The target is 2-amino-4-hydroxy-6-hydroxymethyldihydropteridine pyrophosphokinase from Cystobacterineae.

Target sequence: MSSPGEISRSLRSGERGQAFVALGTNLGDRLLNLNEARRHLASLGELRRGPVLETPALLPPEDPTPQPDYLNTVDELTTSLSPRALFTELKRIERHMGRRVTTRWAPRIIDLDLILFGEVTMNTEGLTIPHPRMHERRFVLEPLAHLAPELRHPLTGQSTRALLKDVLRRAS

Starting nanobody, numbered sequentially along the chain: EVQLVESGGGQVETGGSLRLSCQASGSTFSDYNMAWFRQRPGKEREFVATIPATDNAITYGSSVKGRFTISRDNAKSTVYLQMNSLKPEDTAVYYCYAISLLSESWGQGTQVTVSS

Folding the sequences together gives this model.
Amino acid sequence: MSSPGEISRSLRSGERGQAFVALGTNLGDRLLNLNEARRHLASLGELRRGPVLETPALLPPEDPTPQPDYLNTVDELTTSLSPRALFTELKRIERHMGRRVTTRWAPRIIDLDLILFGEVTMNTEGLTIPHPRMHERRFVLEPLAHLAPELRHPLTGQSTRALLKDVLRRAS
Amino acid sequence: EVQLVESGGGQVETGGSLRLSCQASGSTFSDYNMAWFRQRPGKEREFVATIPATDNAITYGSSVKGRFTISRDNAKSTVYLQMNSLKPEDTAVYYCYAISLLSESWGQGTQVTVSS
Repeated sequence: MSSPGEISRSLRSGERGQAFVALGTNLGDRLLNLNEARRHLASLGELRRGPVLETPALLPPEDPTPQPDYLNTVDELTTSLSPRALFTELKRIERHMGRRVTTRWAPRIIDLDLILFGEVTMNTEGLTIPHPRMHERRFVLEPLAHLAPELRHPLTGQSTRALLKDVLRRAS
Repeated sequence: EVQLVESGGGQVETGGSLRLSCQASGSTFSDYNMAWFRQRPGKEREFVATIPATDNAITYGSSVKGRFTISRDNAKSTVYLQMNSLKPEDTAVYYCYAISLLSESWGQGTQVTVSS
């Protein structure tokens, strides 16, 4: 059940958008991986860095083999790139840094996910904004709440602070 | 690997203009996202402007938008920063930055001083 992209506001050429990008890594020198990804992001616009969290890997139910813990963060990128152009750049960075796709749960050199882009709503194959699982993920909501606690989810209207409280209440 | 040399800094009065240049050598210039950063006295290095290699989506920092213009000339392997309506708070060392998927480089910086 997907809705065709209902867009609350489209960006005009040259208009800056406030993107939020989640970064995750659980392979190799994790901090070095985050720093490399952030250097690429900083060339695409004005970058404001969120706090880095260490979190357990999500394991598939069928294969609970332990995996290294993740380092996760969310960064704010103010950019004149369109949402699709930014998504393309994020995937280029992932491919270059050696993202290995073996299974959904495999360790990653770097994951870069577009979480929010201003008030844009999109649902196209490969790119959904707001990210459909952001409301479930403390490792997204906590750094996002540090950067923008009053930012409202474009579809639900809930603030980032409220979303984080919901996730924390459910986890305890 | 790319080497970057900035030029065009100097001293100017409030309301004046300067044009910075950054000459690149040693690599394929057209593959690089080019940017300017600056470091104001006592502050961390901060974003000024970027001009990506692809998708002409030039982005300016909020403090310089409308006053500064970034441009590039791939044939000359040069990026420019035209700075107009300069203010004392624009006083900083300005750094050219180049990054591609394979490499990155910083220039040594050029001092801009805006007097009142």

All structures and outcomes here come from computational prediction, and none has been measured.

The first trial assesses A57V, whose predicted binding is weaker than that of the starting design. In the binder's CDR2, Ala57 rests against the target's Ser80 and Leu81, and valine keeps both contacts. Nearby, however, binder Thr59 loses its hydrogen bond to the Ser80 side chain. The branched residue may shift the loop enough to disturb that bond without reaching any new partner.

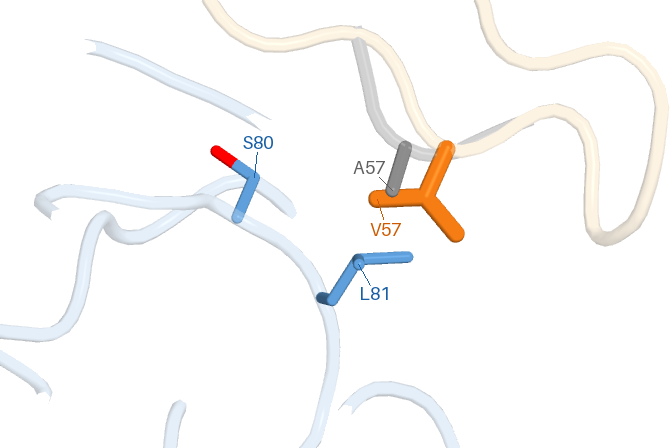
A57V beside target Ser80 and Leu81, with the old side chain in gray, the new one in orange and target residues in blue. Throughout, dashed lines are the polar contacts of just the one model drawn; the text goes by what most predictions agree on, which may be fewer bonds.

Set against the working design, still the starting sequence, D55L/S100H is predicted to be far worse. Asp55 in CDR2 lies against target Leu81, but leucine, despite its hydrophobicity, finds no steady partner. In CDR3, Ser100 only grazes target His40, and histidine does little more than brush His40 and Arg92. The backbone hydrogen bond of binder Leu101 moves from target His96 to His40, suggesting a displaced CDR3, although either substitution could account for the loss.

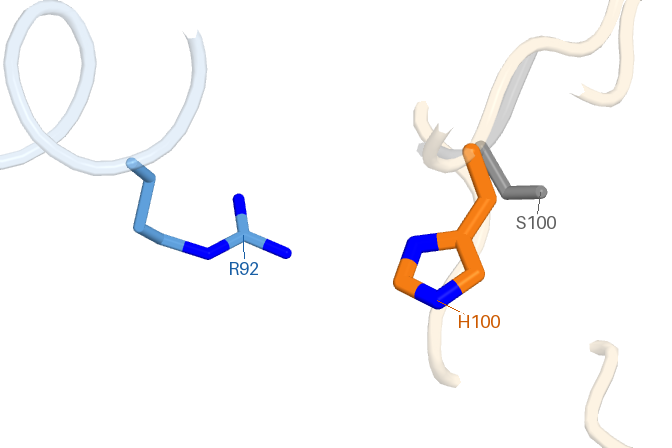
S100H shown with target Arg92.

Under D55N/L101D, predicted affinity goes down. Asn55 retains only a faint contact with target Leu81. Asp101 preserves both the backbone hydrogen bond and the packing that leucine has with target His96, and adds a salt bridge to Arg92. Such an ion pair may not repay the cost of stripping water from a carboxylate, but the weakened contact at binder position 55 is also a possible cause.

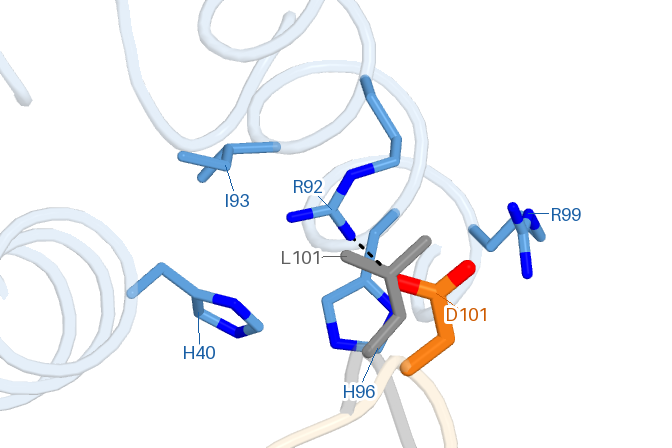
L101D among target His40, Arg92, Ile93, His96 and Arg99.

Were the binder to take on D55E/S100T, the expected result would be a loss of binding. Glutamate keeps the charge of Asp55 but not its contact with target Leu81, while Thr100 remains as peripheral to target His40 as serine is. Elsewhere, binder Leu101 gains contact with target Ile93, and binder Thr50 comes away from target Leu44. Negative charge at position 55 thus seems insufficient to hold the original arrangement.

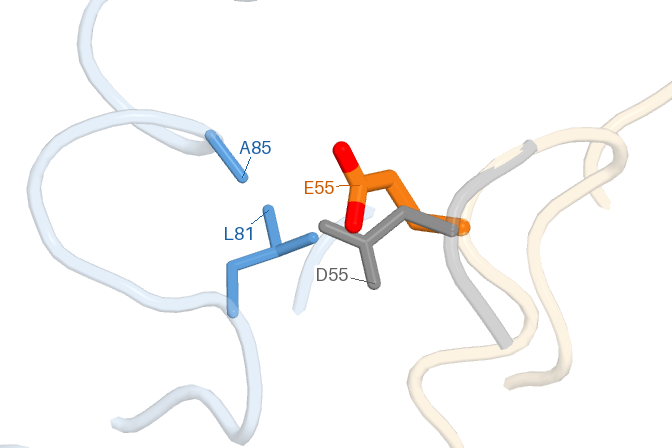
D55E near target Leu81 and Ala85.

For L101V/L102V, the prediction is much weaker binding. Val101 still touches target His96 but no longer forms the backbone hydrogen bond to it, and Val102 loses the marginal contact that Leu102 has with the same histidine. Valine is shorter than leucine and branches closer to the main chain, so the pair may both reduce the reach of CDR3 and change its backbone geometry.

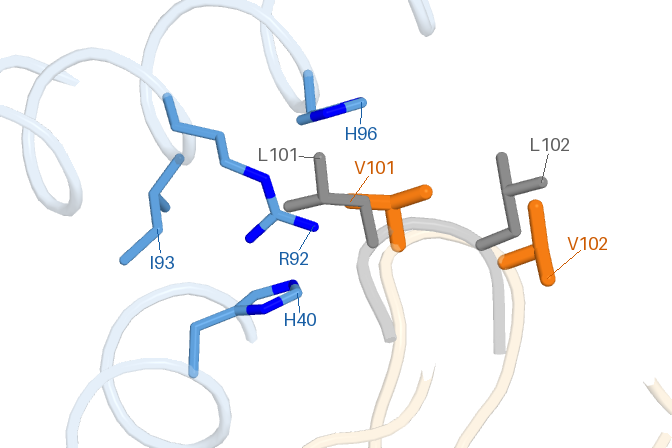
L101V/L102V with target His40, Arg92, Ile93 and His96.

The N33D/Y97F variant is modelled as binding far more weakly than the working design, and it cannot be placed reliably on the target. Asn33 in CDR1 sits against target Ser43 and hydrogen bonds to it, whereas Tyr97 in CDR3 only skims target Arg39. Aspartate replaces a neutral amide with a charged group that cannot donate a hydrogen bond, a plausible source of the damage. The simultaneous removal of the tyrosine hydroxyl leaves that inference untested.

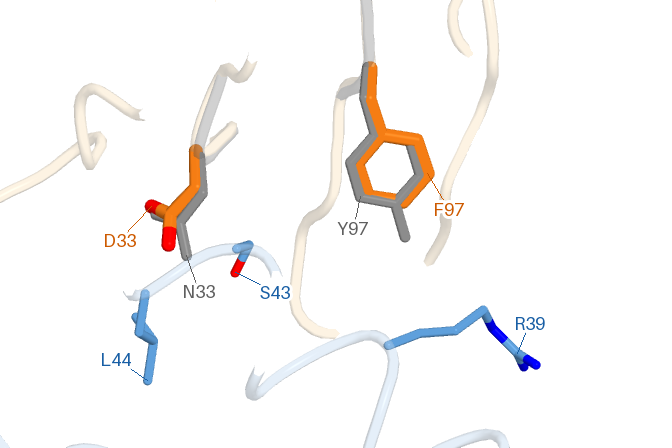
N33D/Y97F laid onto the earlier design's pose, with target Arg39, Ser43 and Leu44.

Compared with the working design, T59I/S100T is also predicted to be far worse, again without a dependable binding pose. Binder Thr59 nestles against target Arg16 and Gly45 and hydrogen bonds to both the backbone and the side chain of Ser80. Isoleucine is larger and has no hydroxyl to serve these polar partners. Since binder Ser100 hardly reaches target His40, position 59 is the likelier cause, though it is not isolated here.

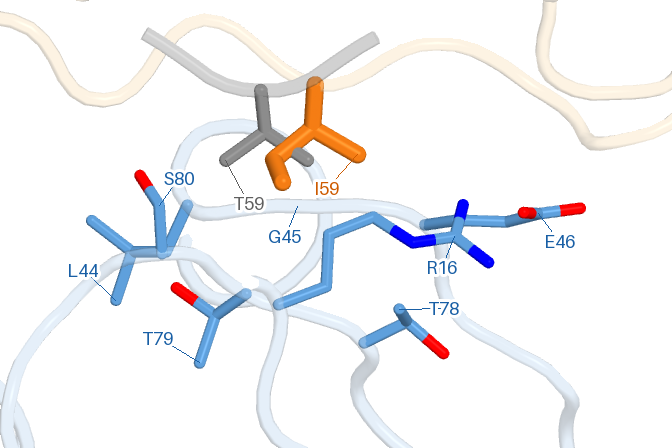
T59I amid target Arg16, Leu44, Gly45, Glu46, Thr78, Thr79 and Ser80.

With D55G alone, predicted affinity falls. Removing the side chain abolishes the contact with target Leu81, and nothing replaces it. Glycine may also loosen CDR2. In this background, every replacement tried for binder Asp55 weakens or loses the Leu81 contact, which suggests that aspartate suits the loop as it is presently arranged.

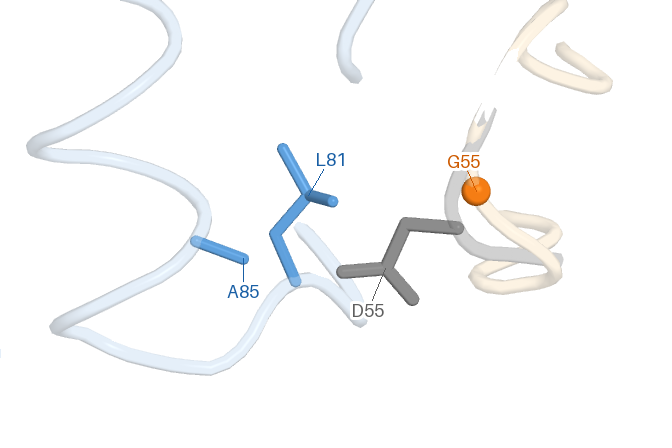
D55G near target Leu81 and Ala85.

Introducing I58S/L101S would be expected to cause a large loss of binding, and no trustworthy complex emerges. Ile58 in CDR2 hydrogen bonds to target Ser80 through its backbone, and Leu101 does likewise with target His96 while also lying against it. Serine could in principle keep both backbone bonds. The hydrophobic side chains may therefore matter for holding the loops in place or, at position 101, for covering the target surface.

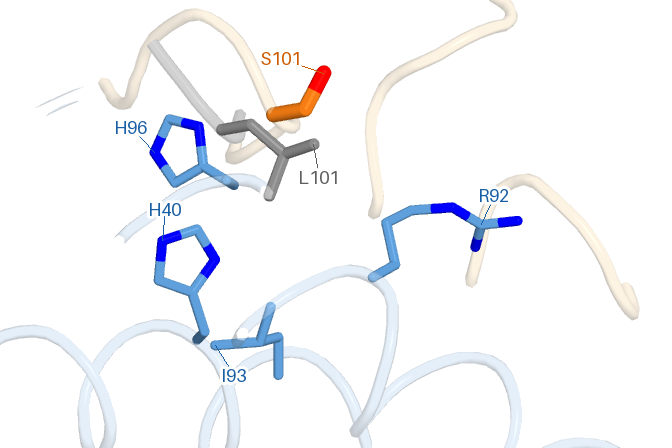
L101S with target His40, Arg92, Ile93 and His96.

The computed verdict on I58V/L101Q is likewise far worse, with the binder's placement unresolved. Valine trims Ile58 only modestly and leaves the backbone groups available to target Ser80, while glutamine puts a polar amide where Leu101 meets target His96. Position 101 is the more natural suspect, but both substitutions may contribute, and there are no reliable new contacts to distinguish them.

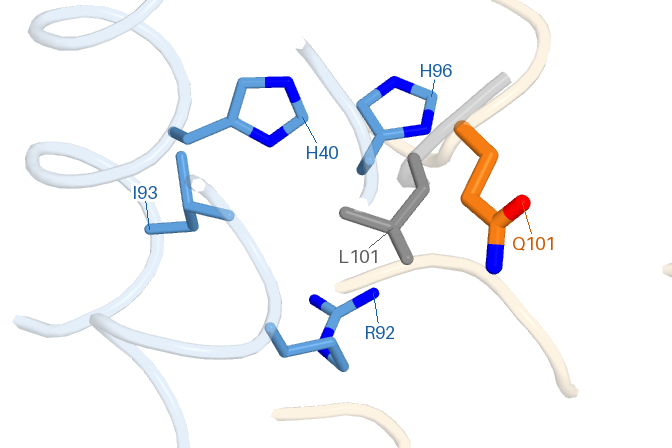
L101Q with target His40, Arg92, Ile93 and His96.

For the T59S variant, predicted binding is weaker than that of the working design. Serine keeps the hydrogen bond to the backbone of target Ser80, but loses the bond to its side chain and the packing against Arg16 and Gly45. The neighboring binder Tyr60 also loses its backbone hydrogen bond to Arg16. Read alongside the isoleucine variant, this suggests that the site uses both parts of threonine: the hydroxyl for bonding and the methyl group for fit and orientation.

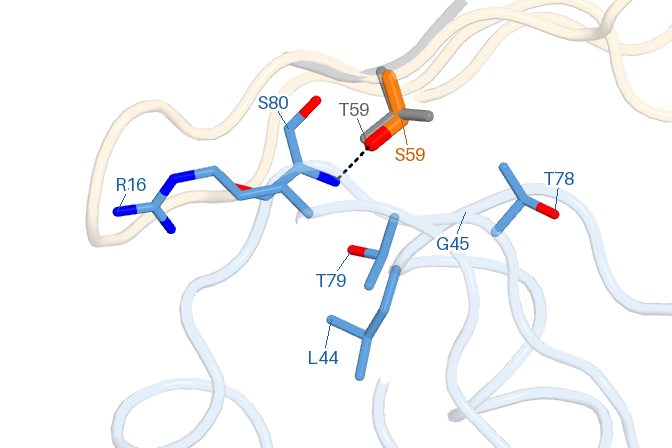
T59S amid target Arg16, Leu44, Gly45, Thr78, Thr79 and Ser80.

Relative to the working design, T54I is predicted to be better. Both threonine and isoleucine at this CDR2 position only graze target Glu89. Elsewhere, binder Leu101 gains contact with target Ile93, while binder Tyr60 loses its backbone hydrogen bond to target Arg16. The binder may settle a little differently against the target helix, but the Ile93 contact also appears with D55E/S100T, so the contacts do not fully explain the gain. T54I is carried forward.

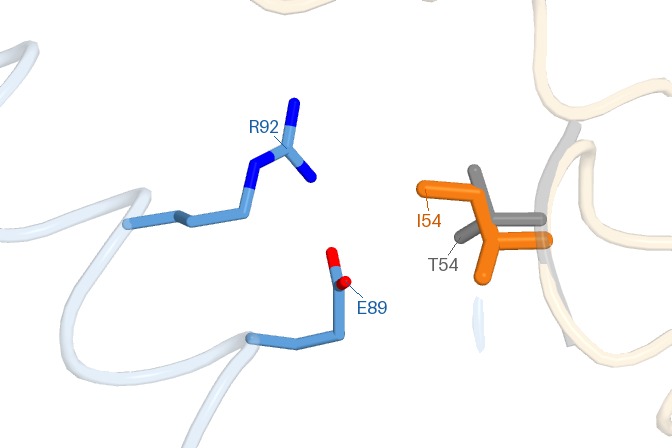
T54I beside target Glu89 and Arg92.

Under A57V/L101N, predicted affinity drops far below that of the new working design. Val57 keeps alanine's contacts with target Ser80 and Leu81. Binder Thr59 gains packing with target Arg16 and Thr79, and binder Tyr60 recovers its bond to Arg16. Asn101 maintains the His96 interactions, but exchanges leucine's packing against target Arg92 and Ile93 for a hydrogen bond to Arg92. That lost nonpolar coverage plausibly outweighs the gains, although A57V is itself unfavorable in the starting background.

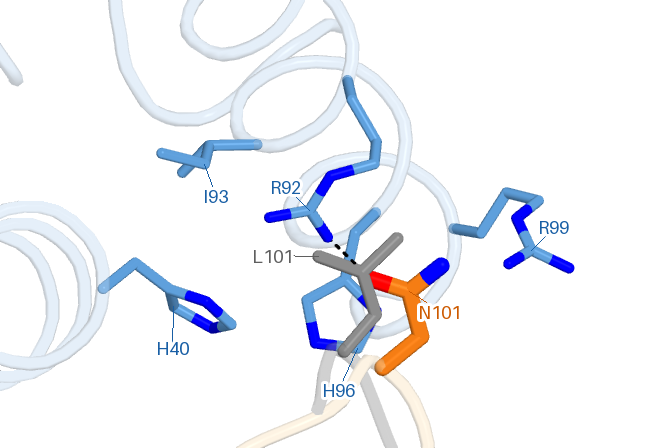
L101N among target His40, Arg92, Ile93, His96 and Arg99.

Were the working design to acquire P52V/L102F, the predicted result would be improved binding. Pro52 in CDR2 only brushes target Ser43, whereas valine packs against Leu44. In CDR3, phenylalanine turns the glancing contact of Leu102 with target His96 into a firm one, as might be expected of an aromatic ring beside a histidine. Binder Ala57 loses touch with target Ser80. Both substitutions add contact, so neither can take sole credit, and both are carried forward.

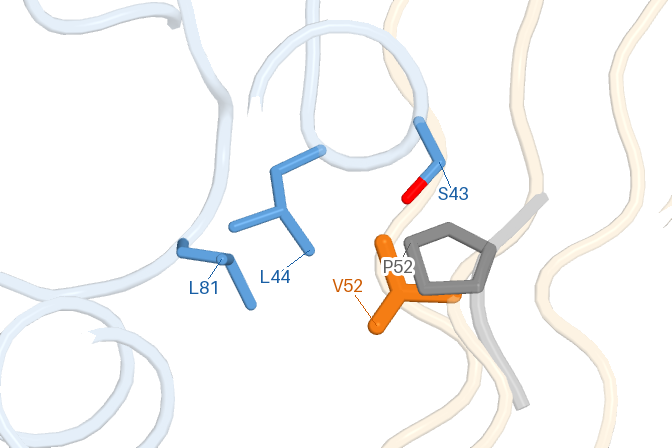
P52V with target Ser43, Leu44 and Leu81.

For D55G/A57V, the prediction is stronger binding than the working design. By now Asp55 makes only faint contact with target Leu81 and Ala85, so glycine gives up little. Val57 keeps alanine's contact with Leu81 and restores the one with Ser80, while binder Ile54 shifts from target Glu89, which it has come to rest against, to Arg92. Each substitution is unfavorable alone in the starting design. Glycine may let the loop accommodate valine, or the intervening substitutions may have changed what CDR2 tolerates; the trials do not separate these explanations. Both are retained.

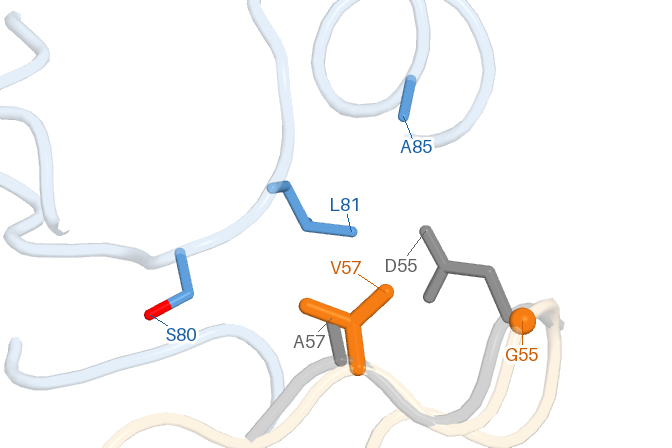
D55G/A57V with target Ser80, Leu81 and Ala85.

The best design overall is P52V/T54I/D55G/A57V/L102F, which has a confidently modelled interface and is predicted to bind far better than the starting nanobody.

Final sequence: EVQLVESGGGQVETGGSLRLSCQASGSTFSDYNMAWFRQRPGKEREFVATIVAIGNVITYGSSVKGRFTISRDNAKSTVYLQMNSLKPEDTAVYYCYAISLFSESWGQGTQVTVSS

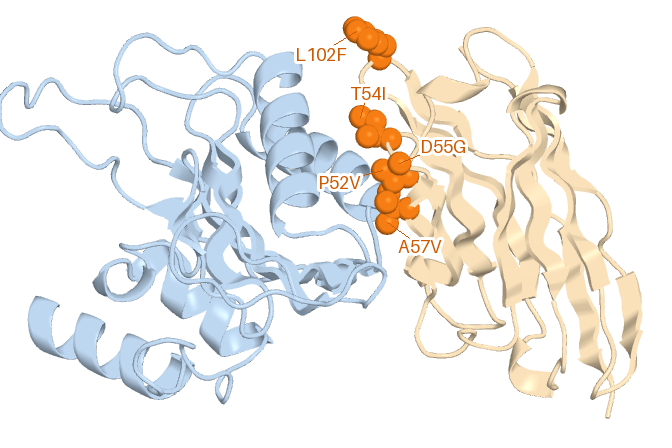
The whole final complex, with the target in pale blue, the binder in pale orange and the side chains that differ from the start as orange spheres.

The predictions favor a binder that keeps its polar anchors and adds nonpolar contact around them. Binder Asn33 and Thr50 hydrogen bond to target Ser43, while Thr59 and the backbone of Ile58 engage target Ser80. Threonine is the preferred residue among those tried at position 59. Binder Phe47 against target Gly45 and Glu46, Ile99 against Arg39 and His40, and the salt bridge from Glu104 to Arg39 persist from the start, although none is tested by substitution.

Around these anchors, the models favor branched hydrophobic residues in CDR2: Val52 against target Leu44 and Leu81, Ile54 against Arg92, and Val57 against Ser80 and Leu81, this last supported only together with Gly55 in the later background. In CDR3, they favor Leu101 across target Arg92, Ile93 and His96, with its backbone bond intact and the aromatic Phe102 beside it. They argue against shorter or polar residues at position 101, even those that bond to Arg92, although all were tried with a second substitution. Replacing Asn33 or Ile58, or enlarging Ser100, calls for similar caution, and changes at positions 55 and 57 are best judged in the context of the whole loop.